Client: What surface does the binder cover?

Consultant: A helical face of a DUF2508 domain-containing protein from Cohnella, where hydrophobic side chains mix with charged ones. The structures and binding effects here are all computed predictions, not experimental findings.

Client: The target sequence is: MPGKSERDQTAAKMAEIERLTDQIREAERECAVANYRFQMAVGADEVDYAIFAMEAAEKKLSMLLKKAKQLWNAHHEAHEENREVGP

The starting nanobody is: EVQLQASGGGFVQPGGSLRLSCAASGYTSDIYLIGWFRQAPGKEREFVSAILTGRSGITYYADSVKGRFTISRDNSKNTVYLQMNSLRAEDTATYYCAPGEAILRVLSGSGDDYWGQGTQVTVSS

Predicted structure:
Amino acid sequence: MPGKSERDQTAAKMAEIERLTDQIREAERECAVANYRFQMAVGADEVDYAIFAMEAAEKKLSMLLKKAKQLWNAHHEAHEENREVGP
Amino acid sequence: EVQLQASGGGFVQPGGSLRLSCAASGYTSDIYLIGWFRQAPGKEREFVSAILTGRSGITYYADSVKGRFTISRDNSKNTVYLQMNSLRAEDTATYYCAPGEAILRVLSGSGDDYWGQGTQVTVSS
Repeated sequence: MPGKSERDQTAAKMAEIERLTDQIREAERECAVANYRFQMAVGADEVDYAIFAMEAAEKKLSMLLKKAKQLWNAHHEAHEENREVGP
Repeated sequence: EVQLQASGGGFVQPGGSLRLSCAASGYTSDIYLIGWFRQAPGKEREFVSAILTGRSGITYYADSVKGRFTISRDNSKNTVYLQMNSLRAEDTATYYCAPGEAILRVLSGSGDDYWGQGTQVTVSS
């Protein structure tokens, strides 16, 4: 199966990008749900829970963004090196 | 789906400053990650900065702008700003803001529908 390694690497990168995109959208929905619960909360316990849920969702977004930045940097470096090779 | 619109661009001399604004054209309550990107003629769109717009307010910057640009949010207006200081000629580009999932769609080569027209920043003497 010649060329399988190169196609596998490209497909794996695209699959990882799609997975992270879905995870970011899901985490944003989690933030929206937690914010809605905060707005509708009655009593200190419900407010505290909503705040913790929002903070957890934001940390998930932060971790996903770090991963996305790493992928962005790797992608950008590869394209800049290829462009600088040619006239 | 929400589209974010960048504004506030203009012409400045090197060393100058500009502040860009990012405003939503729809619902903003479900956008918790906003990023700034830029594209110079003949180059790929590149990441500039991002902010988590919730309680944490965590920010991120590309190495090329760190220390010169500051991303922030006005909680009362639900607007994100990019303060650009010590501007250089290489900062000349069209600047865009976009919601979180668009950050990754740049890598896949899709998602042109997310970007709107952007706002032009030109740094020249």

Consultant: Numbering is sequential along each chain, not by an antibody scheme. Each trial makes swaps in the baseline, the best binder so far. The starting one has no reliable docked position.

Client: Is the variant with Gly100→Tyr and Arg105→Trp, both in CDR3, predicted to bind more weakly than the baseline, or more strongly?

Consultant: Probably neither; the predictions are roughly equal. Even with two new aromatic rings, the binder finds no clear position. The baseline stands.

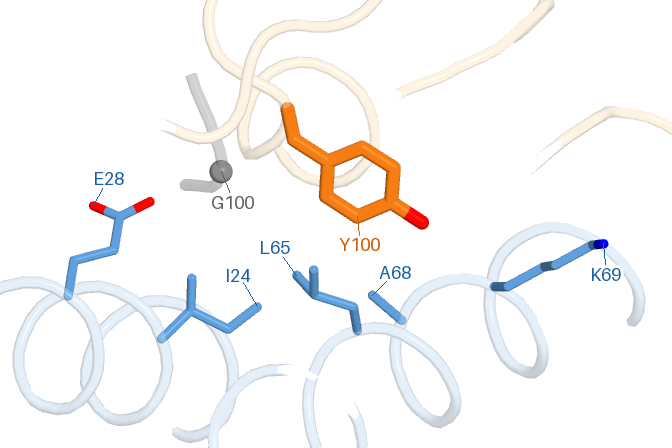
Gly100→Tyr near target Ile24, Glu28 and Leu65, with the old side chain gray, the new orange and target residues blue. In every panel, a dashed line is a polar contact in that particular model; the text follows the consensus of the predictions, so the two can differ.

Client: Is Gly54→Leu in CDR2, with Glu101→Asp in CDR3, expected to keep, gain or lose binding?

Consultant: Likely to gain. A defined pose appears, with Leu54 against target Cys31, Asn35, Met54 and Glu58, and Asp101 forming a salt bridge to target Arg25. Either could help, and both carry forward.

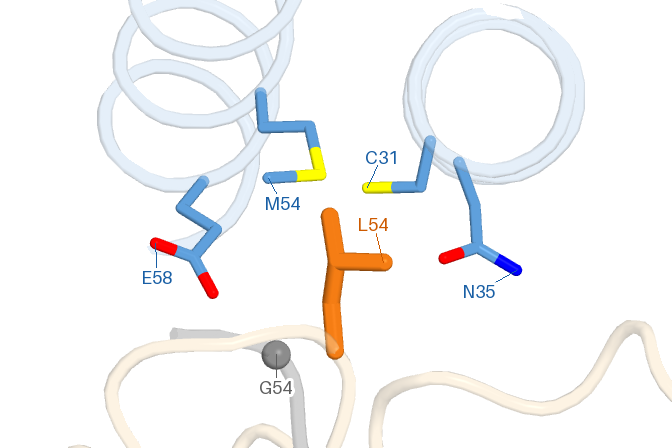
Gly54→Leu with target Cys31, Asn35, Met54 and Glu58.

Client: Say whether Tyr32→Thr in CDR1, with Val106→Leu in CDR3, raises predicted binding.

Consultant: It doesn't; predicted binding falls and the pose becomes uncertain. Tyr32 rests on target Cys31 and Ala32, and Val106 on target Trp72. Threonine may be too small to replace the ring, though the swaps aren't separated. Neither stays.

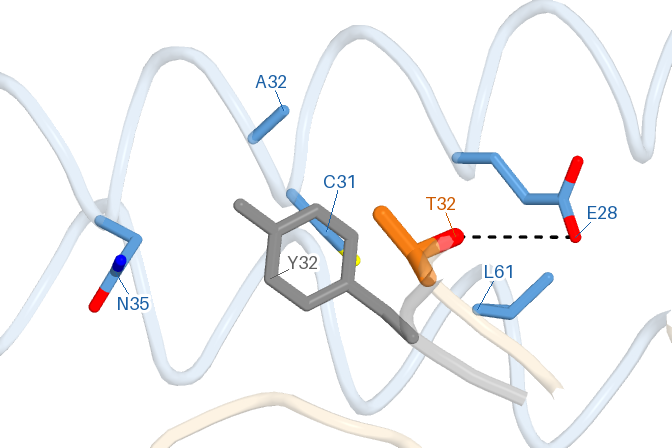
Tyr32→Thr near target Glu28, Cys31 and Ala32.

Client: Does Leu104→His with Arg105→Gln gain or lose modelled affinity?

Consultant: It loses heavily in the prediction, with no dependable pose, and is dropped. Glutamine removes a positive charge near target Arg25, but polar histidine probably suits Leu104's largely hydrophobic site on target Leu20, Thr21 and Ala68 poorly.

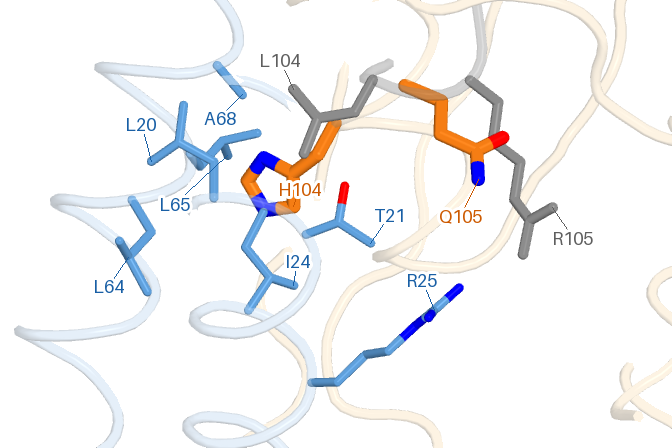
Leu104→His and Arg105→Gln laid onto the earlier pose, near target Leu20, Thr21 and Arg25.

Client: Val106→Leu with Leu107→Val: worth it?

Consultant: Probably, yes; a large gain is predicted, and this becomes the baseline. Leu106 still meets target Trp72. Val107 keeps leucine's contacts with target Ile17, Leu71, Trp72 and His75, and adds Lys13. The loop may sit more snugly, since Asp101 now reaches target Ile24, and Ser108 reaches target Met14 and Ile17.

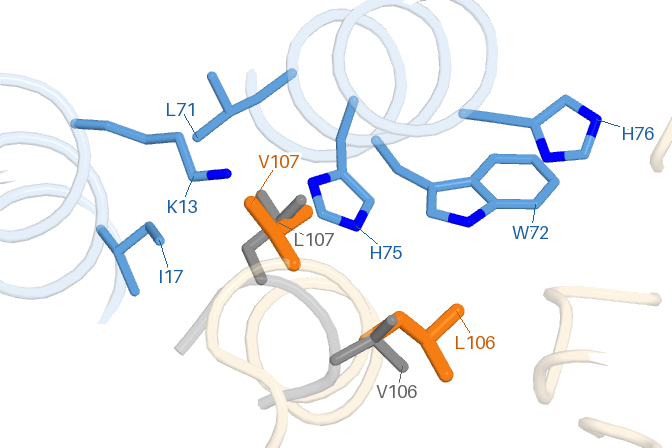
Leu107→Val and Val106→Leu with target Ile17, Leu71, Trp72 and His75.

Client: Is the variant with Tyr32→Phe and Leu33→Gly, in CDR1, expected to bind more weakly or more strongly?

Consultant: Much more weakly, the prediction says, so the baseline holds. Phe32 still covers target Cys31 and Ala32, but both positions lose backbone hydrogen bonds to target Glu28. Glycine also gives up leucine's packing against target Leu61 and Leu65.

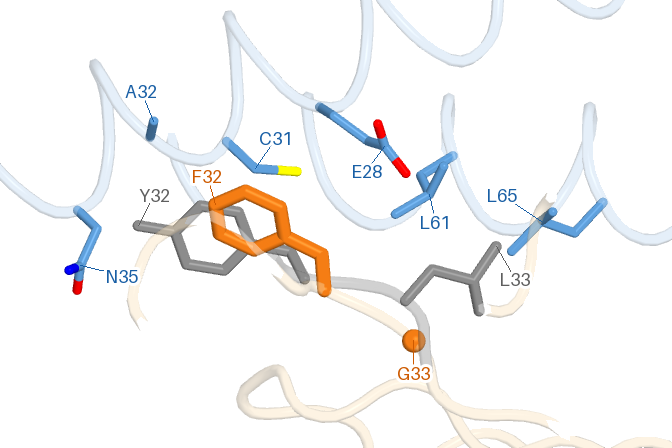
Tyr32→Phe and Leu33→Gly near target Glu28, Cys31, Leu61 and Leu65.

Client: What is expected of Leu52→Ser and Gly57→Asn in CDR2, with Arg105→Asn and Ser108→Ala?

Consultant: A severe predicted loss, with no settled pose, so none stays. Serine probably cannot replace Leu52's packing against target Leu61 and Ser62, but any of the four could contribute.

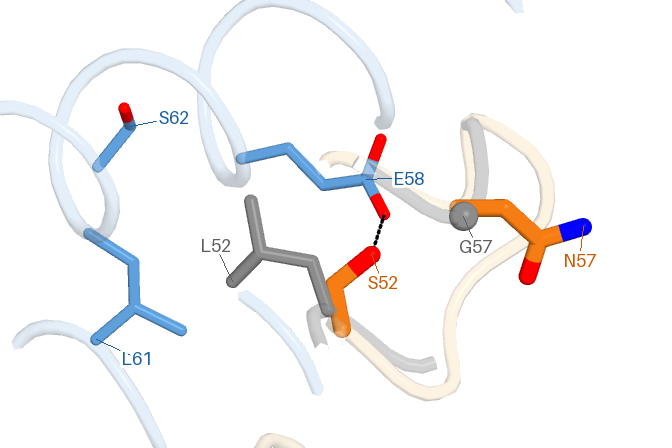
Leu52→Ser and Gly57→Asn near target Glu58, Leu61 and Ser62.

Client: Say whether Leu52→Val with Leu104→Phe raises computed binding.

Consultant: No, it is predicted to lower it, and both are dropped. Val52 trades target Ser62 for Glu58, while Phe104 trades target Thr21 for Ile24 and Leu64. Ser108 leaves target Ile17, suggesting that the larger ring may displace the loop.

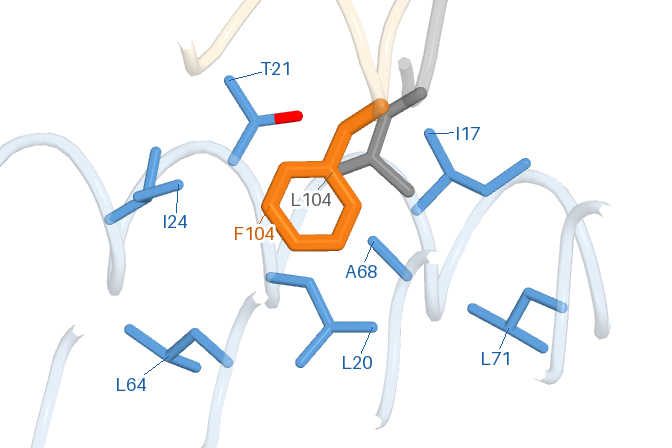
Leu104→Phe among target Leu20, Ile24, Leu64 and Ala68.

Client: Do Tyr32→Trp, Leu54→Ala, Arg55→Ile and Leu106→Phe together gain or lose predicted affinity?

Consultant: Modelled affinity drops sharply, and no clear pose remains. Leu54 and Arg55 normally flank target Met54, so shortening both may strip that patch, while the larger rings may crowd their sites. The baseline stays.

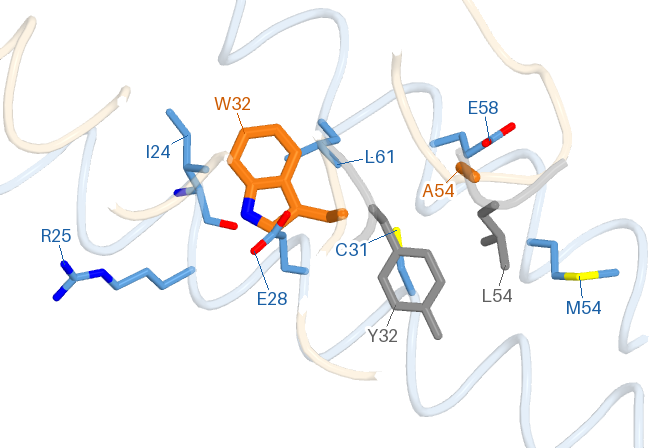
Tyr32→Trp and Leu54→Ala laid onto the earlier pose, near target Glu28, Cys31 and Met54.

Client: Is Tyr32→Asn with Leu54→Gly worth making?

Consultant: Probably not; binding is predicted to fall steeply. Asn32 keeps only target Cys31, losing Ala32 and the Glu28 hydrogen bond. Gly54 merely grazes target Glu58. These neighbouring sites seem to need bulk, and neither swap stays.

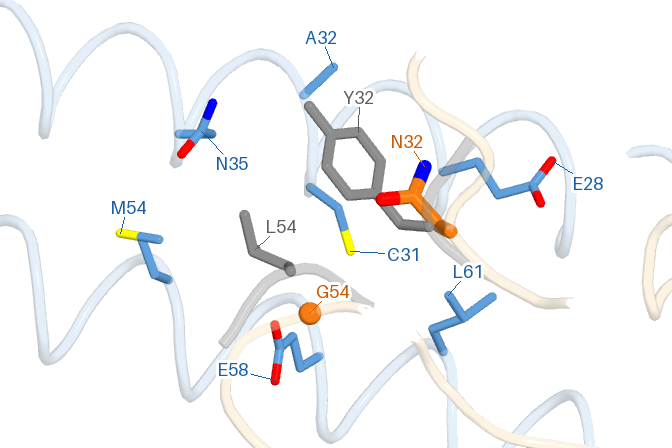
Tyr32→Asn and Leu54→Gly near target Cys31, Asn35 and Met54.

Client: Would Tyr32→Phe with Arg55→Tyr make predicted binding weaker or stronger?

Consultant: Probably about equal, leaving the baseline unchanged. Phe32 adds target Asn35 but loses the Glu28 hydrogen bond. Tyr55 keeps arginine's contacts with target Ile51, Met54 and Glu58, and adds Glu55. Gains and losses may cancel.

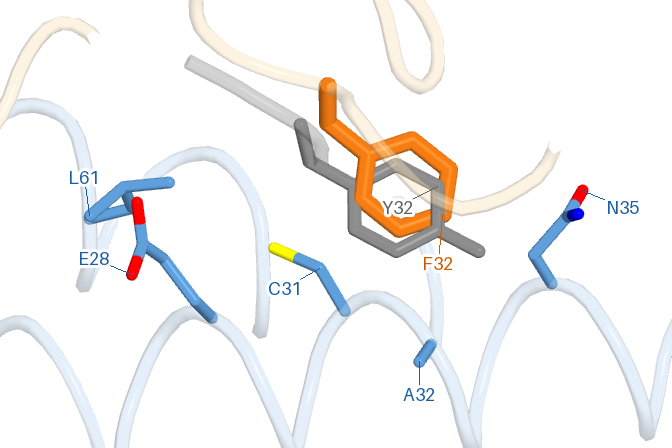
Tyr32→Phe with target Cys31, Ala32 and Asn35.

Client: Is Leu54→Gly with Val107→Leu expected to keep, gain or lose binding?

Consultant: It is likely to lose a great deal, and is discarded. Both swaps restore starting residues. Gly54 abandons target Cys31, Asn35 and Met54, and Leu107 misses target Lys13. Binder residues 32 and 33 also lose their hydrogen bonds to target Glu28.

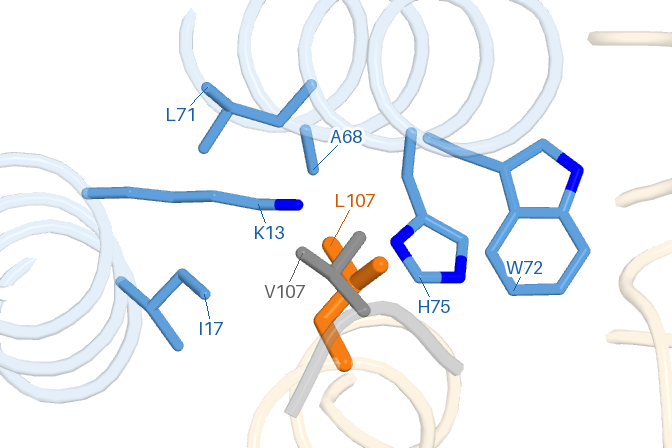
Val107→Leu with target Lys13, Ile17 and Trp72.

Client: Say whether Tyr32→Trp, Leu54→Ile, Leu104→Phe and Leu106→Phe raise modelled binding.

Consultant: They don't; predicted binding falls far, without a trustworthy pose. All four replace residues already against the target, three with larger rings, so crowding is plausible. None carries forward.

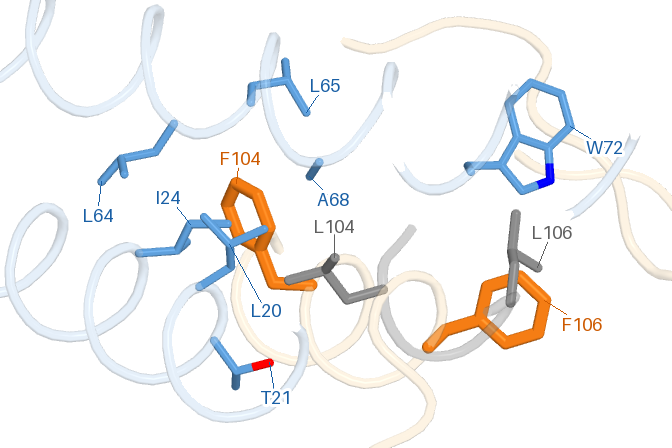
Leu104→Phe and Leu106→Phe laid onto the earlier pose, near target Leu20, Ala68 and Trp72.

Client: Explain whether Tyr32→Phe, Leu33→Gly, Arg55→Tyr and Asp101→Val gain or lose computed affinity.

Consultant: They gain predicted affinity and form the new baseline. Val101 exchanges the salt bridge to target Arg25 for packing on Thr21, keeping Ile24. Tyr55 again adds target Glu55. Gly33 still sacrifices leucine's packing, but this time it and Phe32 retain their backbone bonds to target Glu28. That may explain why the pair fares differently here, though no swap earns sole credit.

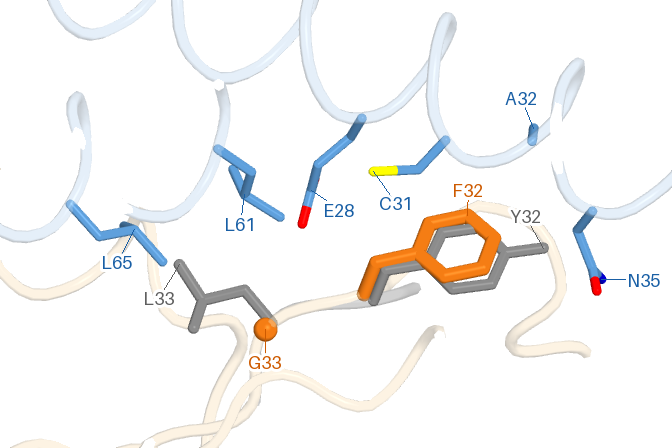
Tyr32→Phe and Leu33→Gly near target Glu28, Cys31, Ala32 and Asn35.

Client: Are Leu52→Gly, Gly100→Tyr, Ile103→Gln and Leu106→Asp worthwhile?

Consultant: Probably not; a large loss is predicted, with the pose unresolved. Leu52's side chain vanishes from target Leu61, and polar groups replace Ile103 and Leu106 against target Trp72, whose ring probably prefers hydrocarbon neighbours. The baseline holds.

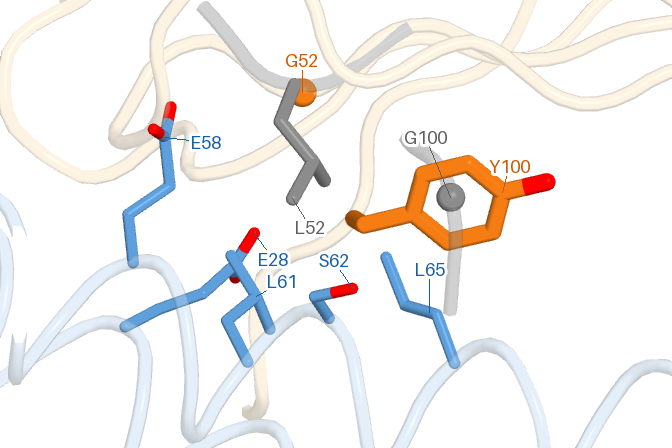
Leu52→Gly and Gly100→Tyr laid onto the earlier pose, near target Glu58, Leu61 and Leu65.

Client: Is the variant with Tyr55→Lys and Ser108→Leu predicted to bind more weakly or more strongly?

Consultant: Far more weakly, by the prediction, so neither stays. Lys55 keeps the backbone bond to target Glu58 but leaves Ile51, Met54 and Glu55. Arginine packed here, so lost coverage seems a likelier cause than charge. Leu108, like serine, touches only target Ile17.

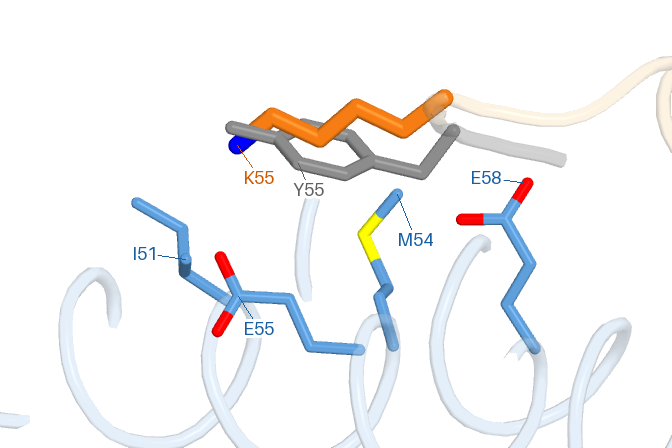
Tyr55→Lys near target Ile51, Met54, Glu55 and Glu58.

Client: Is Asp30→Gly in CDR1, with Arg105→Gly, expected to keep, gain or lose binding?

Consultant: Likely to gain, and both are kept. Position 30 only brushes target Glu28 either way, and Gly105 makes no lasting contact. Removing Arg105 may relieve repulsion from target Arg25. Earlier replacements there brought no gain, but each came with other swaps, as this one does.

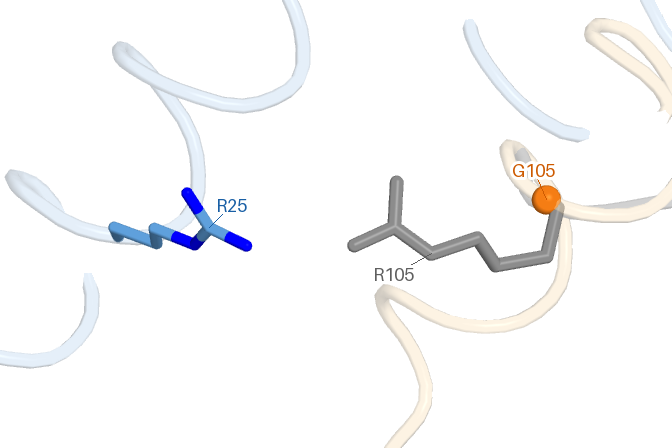
Arg105→Gly near target Arg25.

Client: Which design is best overall?

Consultant: That one, predicted to bind far better than the start, with a confidently modelled interface: EVQLQASGGGFVQPGGSLRLSCAASGYTSGIFGIGWFRQAPGKEREFVSAILTLYSGITYYADSVKGRFTISRDNSKNTVYLQMNSLRAEDTATYYCAPGVAILGLVSGSGDDYWGQGTQVTVSS

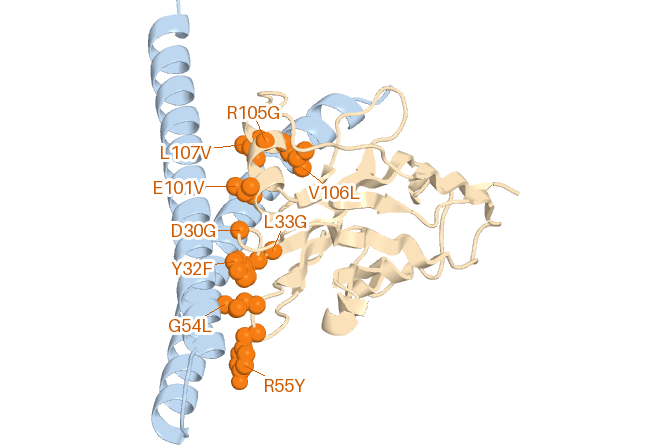
The final complex, target pale blue and binder pale orange, with side chains differing from the start as orange spheres.

Client: What does this target want from a binder?

Consultant: The predictions favor moderately sized aliphatic side chains in CDR3. Val101 and Leu104 cover the target's patch around Leu20, Thr21 and Ile24, while Ile103, Leu106 and Val107 surround target Trp72. The binder's framework joins in there through Phe47 and Ala62, and its Tyr60 hydrogen-bonds to target Ser62.

Along the rest of the face, they favor phenylalanine or tyrosine at binder position 32 over target Cys31 and Ala32, leucines at 52 and 54, and a broad side chain such as Tyr55 over target Ile51 and Met54. Backbone hydrogen bonds to target Glu28 and Glu58 appear worth preserving.

They disfavor shrinking binder positions 32, 52 or 54, putting polar or aromatic groups at 104 or 106, and possibly placing positive charge beside target Arg25. Because the swaps come in groups, these preferences remain inferences.